# Side-chain changes in a minibinder against a HigB family toxin

A lone aspartate stands out among the mostly aliphatic strand residues of this site on a bacterial HigB family toxin, part of a type II toxin-antitoxin system. The binder is a helical protein of 78 residues.

Target sequence: MILIGLANLTGFWAGHPRARKPLEAWKSLVEKNAFKHFAHSKQTFGAVDYVPPGTVFDVGGNKYRVVAVMDFHTQISVVKEVMTHDEYDSWSKRRKR

Starting binder: SEEAEFKRLLKSSGNKANRKRLIRMFRRLFEEAARATGNEAFLESIEMLDWEDFLEGYSPSTKEKIFRRLREARRAAQ

Here is the predicted structure of the unmutated complex.
Amino acid sequence: MILIGLANLTGFWAGHPRARKPLEAWKSLVEKNAFKHFAHSKQTFGAVDYVPPGTVFDVGGNKYRVVAVMDFHTQISVVKEVMTHDEYDSWSKRRKR
Amino acid sequence: SEEAEFKRLLKSSGNKANRKRLIRMFRRLFEEAARATGNEAFLESIEMLDWEDFLEGYSPSTKEKIFRRLREARRAAQ
């Protein structure tokens, strides 16, 4: 997969330096794979959910969340949001209303 | 040709006007590919993308790979 929207990663870890290493590992793992569909990505990551319209990854042992939109045809994925666990909880509660 | 224009813009993307033209080309290619594959979530994500950051964040070879994948996706839906 080619990842775009990398400013969301670099901008996040600029303010959260300890997030850089786990997020770089996540980025590397996504880039090493050609996922055919969501279920294939779940086999690789384990801690990932499909939350339409995107995919939510649990990164850094439940510390961080990455929201991405994956396009399996082009093998390009967009990083939409990167958040702490607490930010994601607040964000997801607003979506459910 | 679209490929010749891409390569010309890629070589001269240090020029501000040509950088903007390259962004417009990528934006159009992404939109066309997303519509061709029916991926509405991908289309919405592209609309919100920081396009200046997209150009700055990738090597020329990666941009060329993206260019080819988008054209292939657009072509496959015909």

All structures and effects described here come from computation, and none from experiment.

The aspartate, target D71, initially forms a hydrogen bond with binder N39. Binder F42 lies against target D71, I76 and V78, with binder S45 beside target V69 and V78. Binder F30, L49, F54 and Y58 gather around target I4, while binder helix 5 covers target I2. Each step is compared with the baseline, the best design up to that point, and every change is made in the binder.

## 1. S45->N and L49->E

With S45->N and L49->E, predicted binding is much weaker. In helix 3, N45 keeps target V69 and reaches target K80, making a backbone hydrogen bond, but leaves target V78. Loop residue E49 gives up the leucine's contact with target I4, which binder F30 also loses. Binder D53 parts from target A7. A carboxylate is probably a poor substitute for leucine on this nonpolar surface, though either change could be responsible.

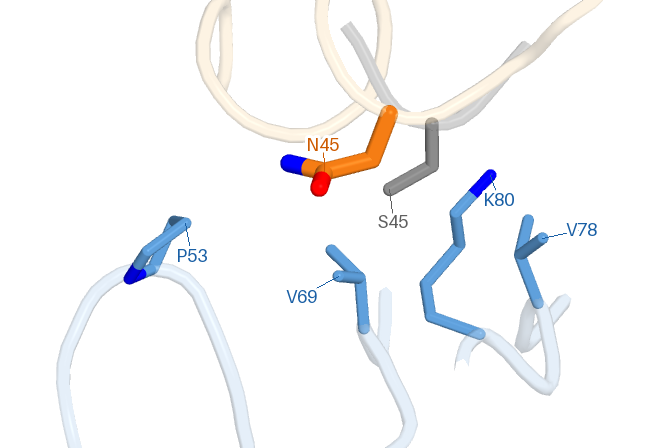
S45->N near target V69, V78 and K80, with the old side chain gray, the new one orange and target residues blue. The close-ups each come from a single predicted structure, whose polar contacts are dashed; the discussion ignores those that don't recur across predictions.

## 2. F42->Y and S45->G

The helix 3 changes F42->Y and S45->G are predicted to be tolerated, without a gain. Y42 retains the ring's contacts, adds target V69 and forms a hydrogen bond to the backbone of target I76. G45 only grazes target V78 and K80, and binder N39 loses its bond to target D71. These gains and losses may cancel.

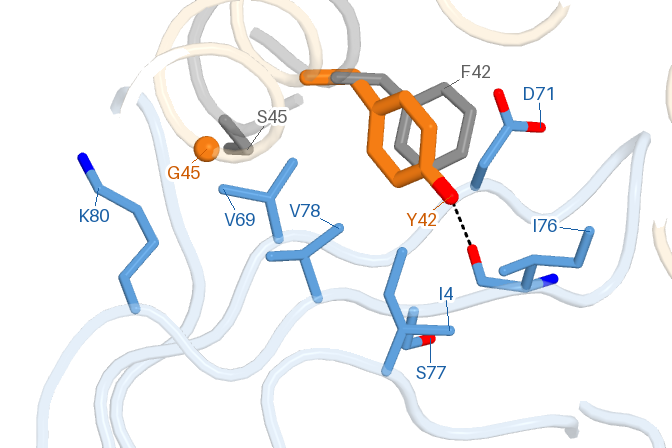
F42->Y and S45->G beside target V69, D71, I76, V78 and K80.

## 3. F30->L, A41->D and K65->N

The design carrying F30->L, A41->D and K65->N underperforms in silico. L30 in helix 2 still meets target I76 but no longer reaches target I4, and N65 in helix 5 loses target I2. D41 in helix 3 remains against target P53, now presenting a charge to a nonpolar ring. Thinner coverage of the target's isoleucines is a plausible cause.

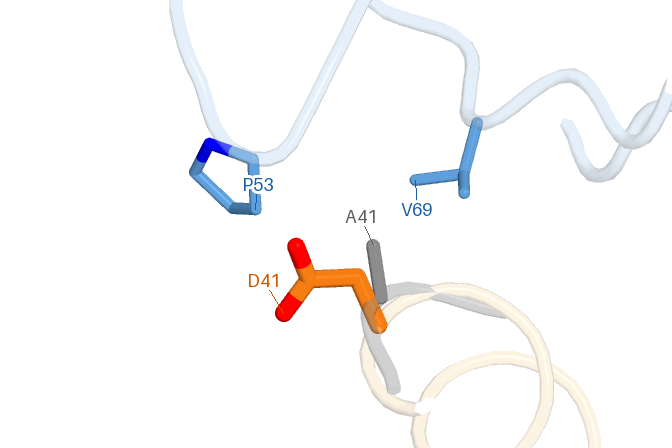
A41->D next to target P53 and V69.

## 4. F54->W and I66->Y

F54->W with I66->Y gives a predicted loss. W54 in helix 4 stays on target I4 and adds a hydrogen bond to the backbone of target L3, while Y66 in helix 5 stays on target I2. However, binder D53 and Y58 lose their bonds to the backbone of target A7 and I4, respectively. The larger rings may push neighboring residues out of position.

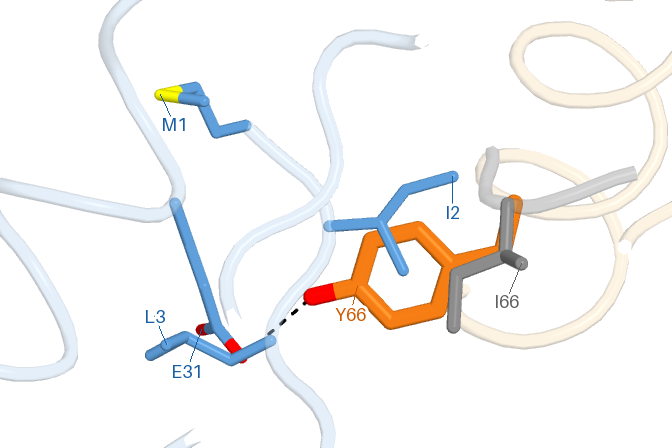
I66->Y near target M1, I2, L3 and E31, with the old binder superimposed on the new pose.

## 5. L9->Y and A17->E

L9->Y and A17->E leave predicted binding essentially unchanged. These positions, in helices 1 and 2, make no lasting contact with the target before or after, which probably explains why an added ring and charge matter so little.

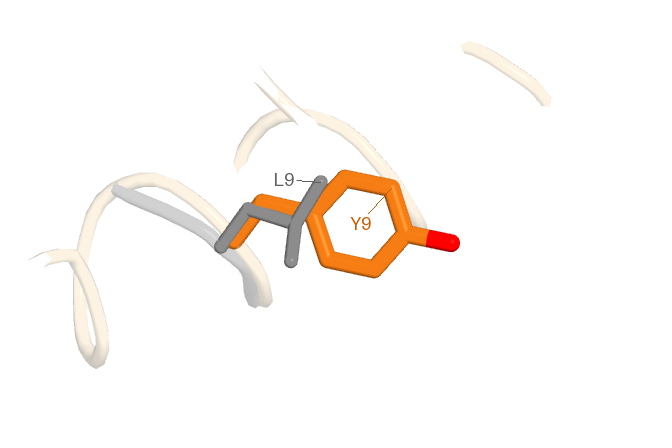
L9->Y, with no target residue near enough to be drawn.

## 6. A41->K, S45->N and A73->D

Together, A41->K, S45->N and A73->D are predicted to be severely damaging. Previously, binder A41 met target P53, S45 met target V69 and V78, and A73 in helix 5 brushed target H73 and T74. The variant cannot be placed reliably on the target, so its contacts are unknown. N45 is shared with step 1, which casts suspicion on it without isolating it.

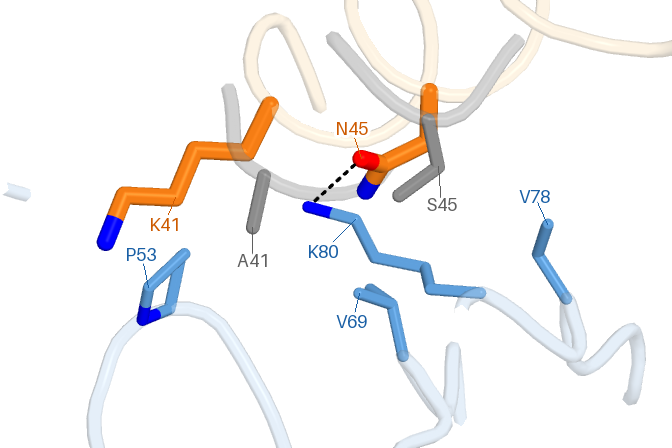
S45->N and A41->K with target P53, V69, V78 and K80.

## 7. S45->A and Y58->H

With S45->A and Y58->H, the design comes out ahead in the prediction. A45 keeps target V69 and V78 and adds K80; a methyl group likely suits the valines better than a hydroxyl, and alanine also favors a helix. Loop residue H58 stays against target I4 and L6 but lacks the tyrosine's hydrogen bonds to the backbone of target L3 and I4. The separate contributions are unresolved, and both changes enter the baseline.

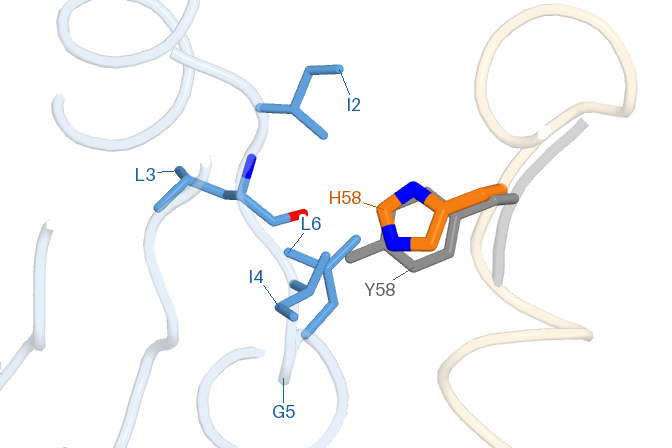
Y58->H alongside target L3, I4 and L6.

## 8. A41->G, G57->S and I66->V

A41->G, G57->S and I66->V come out level with the new baseline in the prediction. G41 weakens the contact with target P53, whereas S57 in helix 4 firms up a marginal one with target L6. V66 reaches target I2 and I76, just as isoleucine does in this baseline.

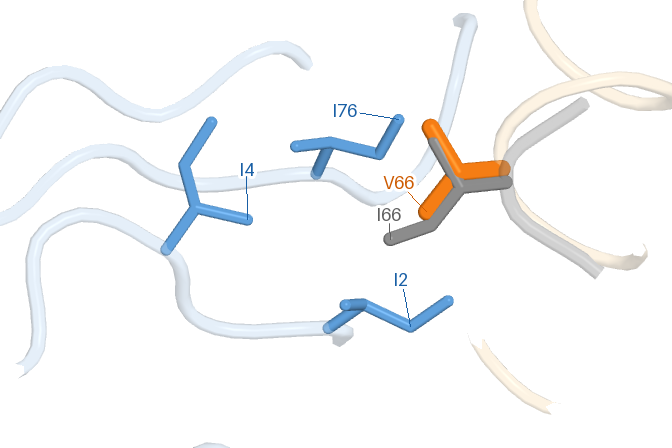
I66->V facing target I2, I4 and I76.

## 9. R35->K and I66->V

Pairing R35->K with I66->V has no appreciable predicted effect. Position 35 in helix 2 keeps its charge and stays clear of the target. V66 again holds target I2 and I76, suggesting that the extra carbon of isoleucine is dispensable.

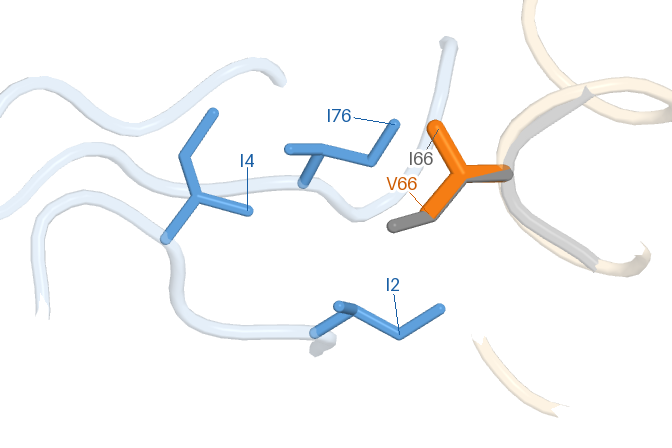
I66->V with target I2, I4 and I76.

## 10. F54->V and G57->W

Predicted binding is weaker after F54->V and G57->W. V54 still touches target I4 with a much smaller side chain, and W57 spreads across target L6 and T10. Binder D53 loses its hydrogen bond to the backbone of target A7, as in steps 1 and 4. Moving bulk along helix 4 may unsettle it despite the added contact.

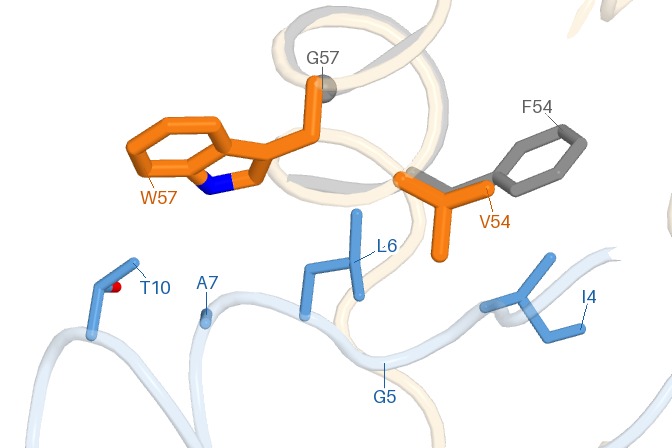
G57->W and F54->V near target I4, L6, A7 and T10.

## 11. R21->K and F54->L

The combination of R21->K and F54->L is neutral in silico. Position 21 in helix 2 does not engage the target, and L54 preserves the contact with target I4. A sizeable aliphatic side chain therefore seems able to replace the ring.

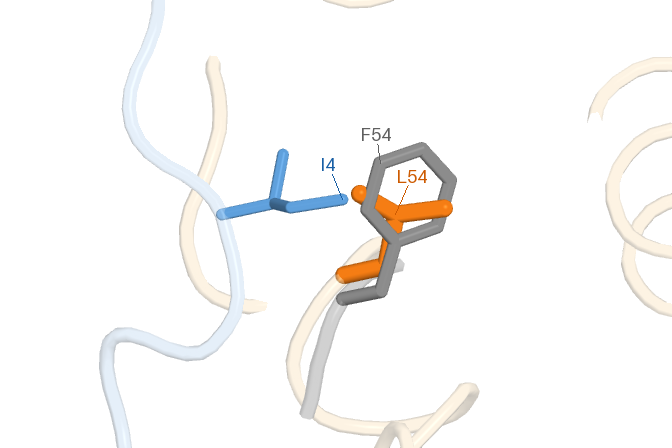
F54->L beside target I4.

## 12. F6->L and I46->T

F6->L and I46->T yield neither a predicted gain nor a loss. Binder position 6 in helix 1 lies outside the interface. In helix 3, T46 skims target I4 and V78 as isoleucine did, so its hydroxyl probably pays little penalty for burial. Binder R69 gains nonpolar contact with target T74, while binder F42 loses target V69.

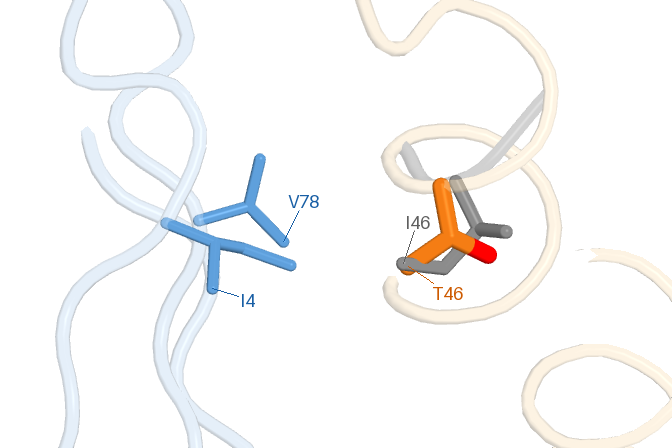
I46->T near target I4 and V78.

## 13. A41->G, F54->L and E72->A

A41->G, F54->L and E72->A are predicted to be tolerated, with no improvement. G41 again draws back from target P53, and L54 maintains contact with target I4. Position 72 in helix 5 has no persistent target partner, so removing its charge apparently costs nothing.

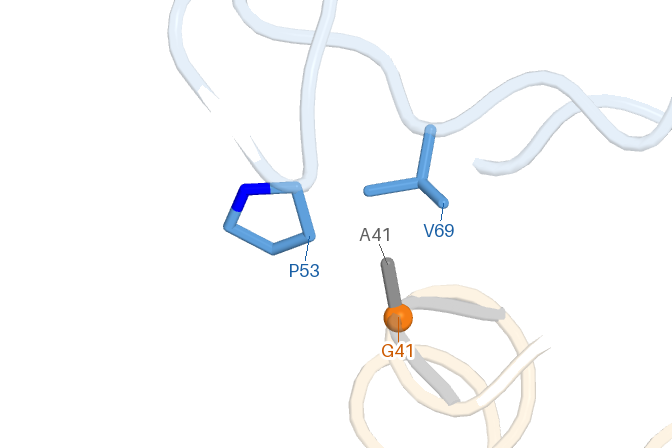
A41->G opposite target P53 and V69.

## 14. D53->Q and R69->H

With D53->Q and R69->H, predicted binding stays about the same. Binder Q53 in helix 4 touches target A7 without bonding to its backbone, so losing that bond is unlikely to explain the earlier losses alone. Binder H69 in helix 5 rests against target I2, T74 and Q75, keeping the hydrogen bond to the backbone of T74 but dropping the one to Q75.

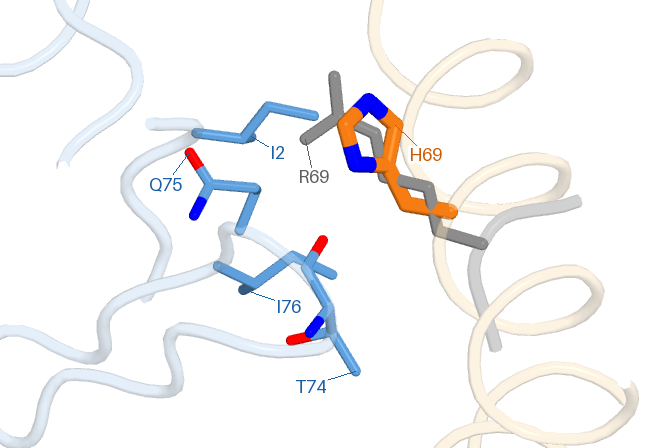
R69->H among target I2, T74, Q75 and I76.

## 15. A45->R, L49->K and I66->E

A45->R, L49->K and I66->E bring a large predicted loss. No dependable binding geometry emerges for this variant. The original side chains covered target V69, V78 and K80 (A45), I4 (L49), and I2 and I76 (I66). Charges would be costly to bury on these largely nonpolar surfaces, and arginine may also be repelled by target K80.

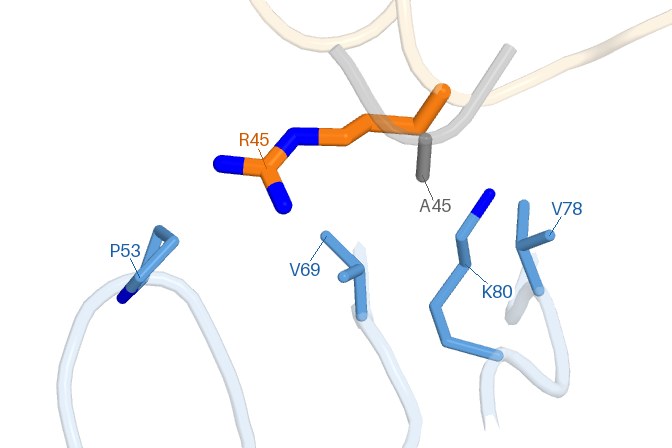
A45->R with target P53, V69, V78 and K80.

## 16. E44->L and R69->Q

The design with E44->L and R69->Q matches the baseline in silico. L44 in helix 3 loses a faint contact with target P53. Binder Q69 retains only the hydrogen bond to the backbone of target T74, but binder K65 picks up target I2, and binder L70 and A73 meet target T74. These neighbors may compensate for the missing arginine.

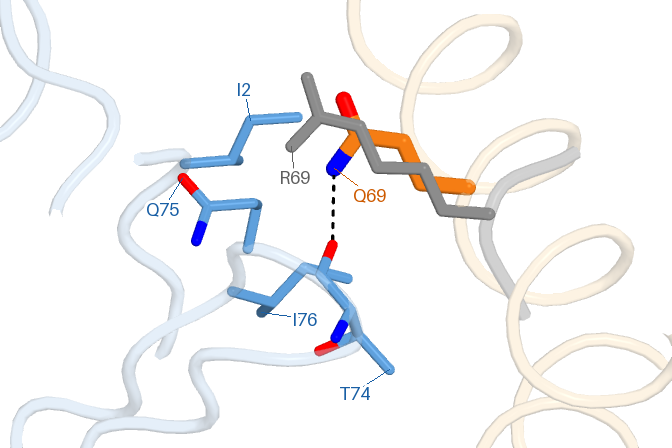
R69->Q near target I2, T74, Q75 and I76.

## 17. A41->G, I46->T and I66->V

Combining A41->G, I46->T and I66->V makes little difference to predicted binding. G41 is again only loosely associated with target P53, T46 just brushes target V78, and V66 keeps target I2 and I76. Modest trimming at these positions appears acceptable even in combination.

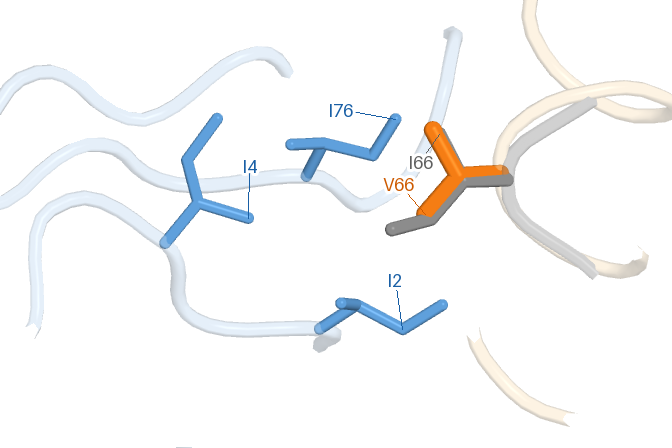
I66->V against target I2, I4 and I76.

## 18. N39->D, F42->L and A45->F

With N39->D, F42->L and A45->F, the design falls far behind in the prediction. In the loop before helix 3, D39 replaces a hydrogen bond to target D71 with a like charge close by. L42 keeps D71 and gains target T74 but abandons target V69, I76 and V78. F45 takes over that patch and loses target K80. Charge repulsion and the rearranged packing may both contribute.

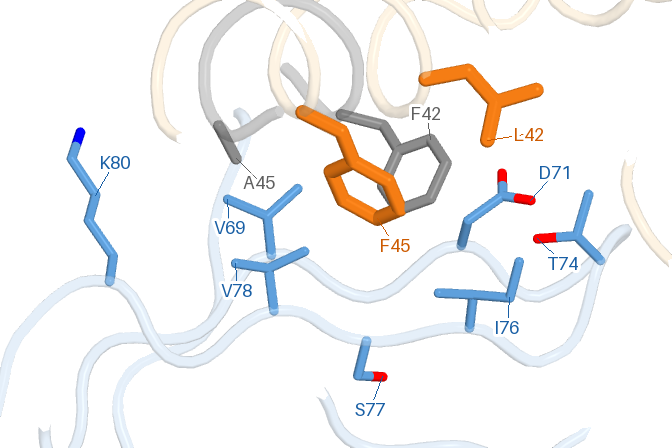
A45->F and F42->L around target V69, D71, I76 and V78.

## 19. I46->T, G57->S and R74->I

The design with I46->T, G57->S and R74->I outperforms the baseline in silico. T46 remains marginal to target I4 and V78, S57 makes firmer contact with target L6, and binder position 74 in helix 5 stays off the target. T46 and S57 have each appeared in neutral steps, so the contacts do not readily explain the gain. All three changes are kept.

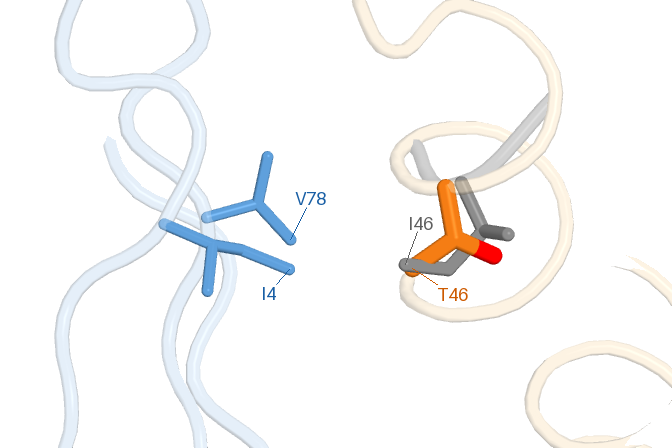
I46->T close to target I4 and V78.

## Final design and site preferences

The best design is that of step 19, carrying S45->A, I46->T, G57->S, Y58->H and R74->I. Its interface is modelled with confidence, and its predicted binding is much stronger than that of the starting design.

Final binder: SEEAEFKRLLKSSGNKANRKRLIRMFRRLFEEAARATGNEAFLEATEMLDWEDFLESHSPSTKEKIFRRLREAIRAAQ

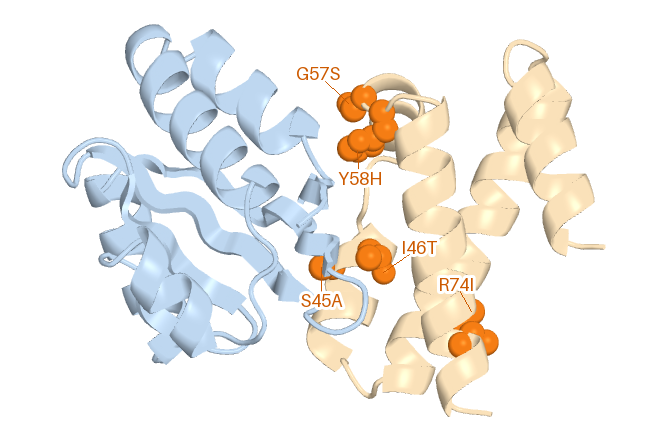
The final complex, with the target pale blue, the binder pale orange and side chains that differ from the start shown as orange spheres.

The predictions favor close nonpolar coverage of the target's strands, although grouped changes make each individual preference an inference. Over target V69, I76 and V78, they favor an aromatic ring at binder position 42 and a small residue at 45, with alanine in the best design. Around target I4, they favor phenylalanine at binder position 30, leucine at 49, and phenylalanine or leucine at 54. Isoleucine or valine at binder position 66 suits target I2 and I76.

At the rim, the favored arrangement has a neutral hydrogen-bond donor at binder position 39 facing target D71, alanine or glycine at 41 by target P53, and S57 and H58 against target L6. Binder position 69 accepts arginine, histidine or glutamine, each bonding to the backbone of target T74.

The predictions argue against asparagine or bulky residues at binder position 45, charges at 41, 49 or 66, oversized rings at 54, 57 or 66, and an acidic side chain beside target D71.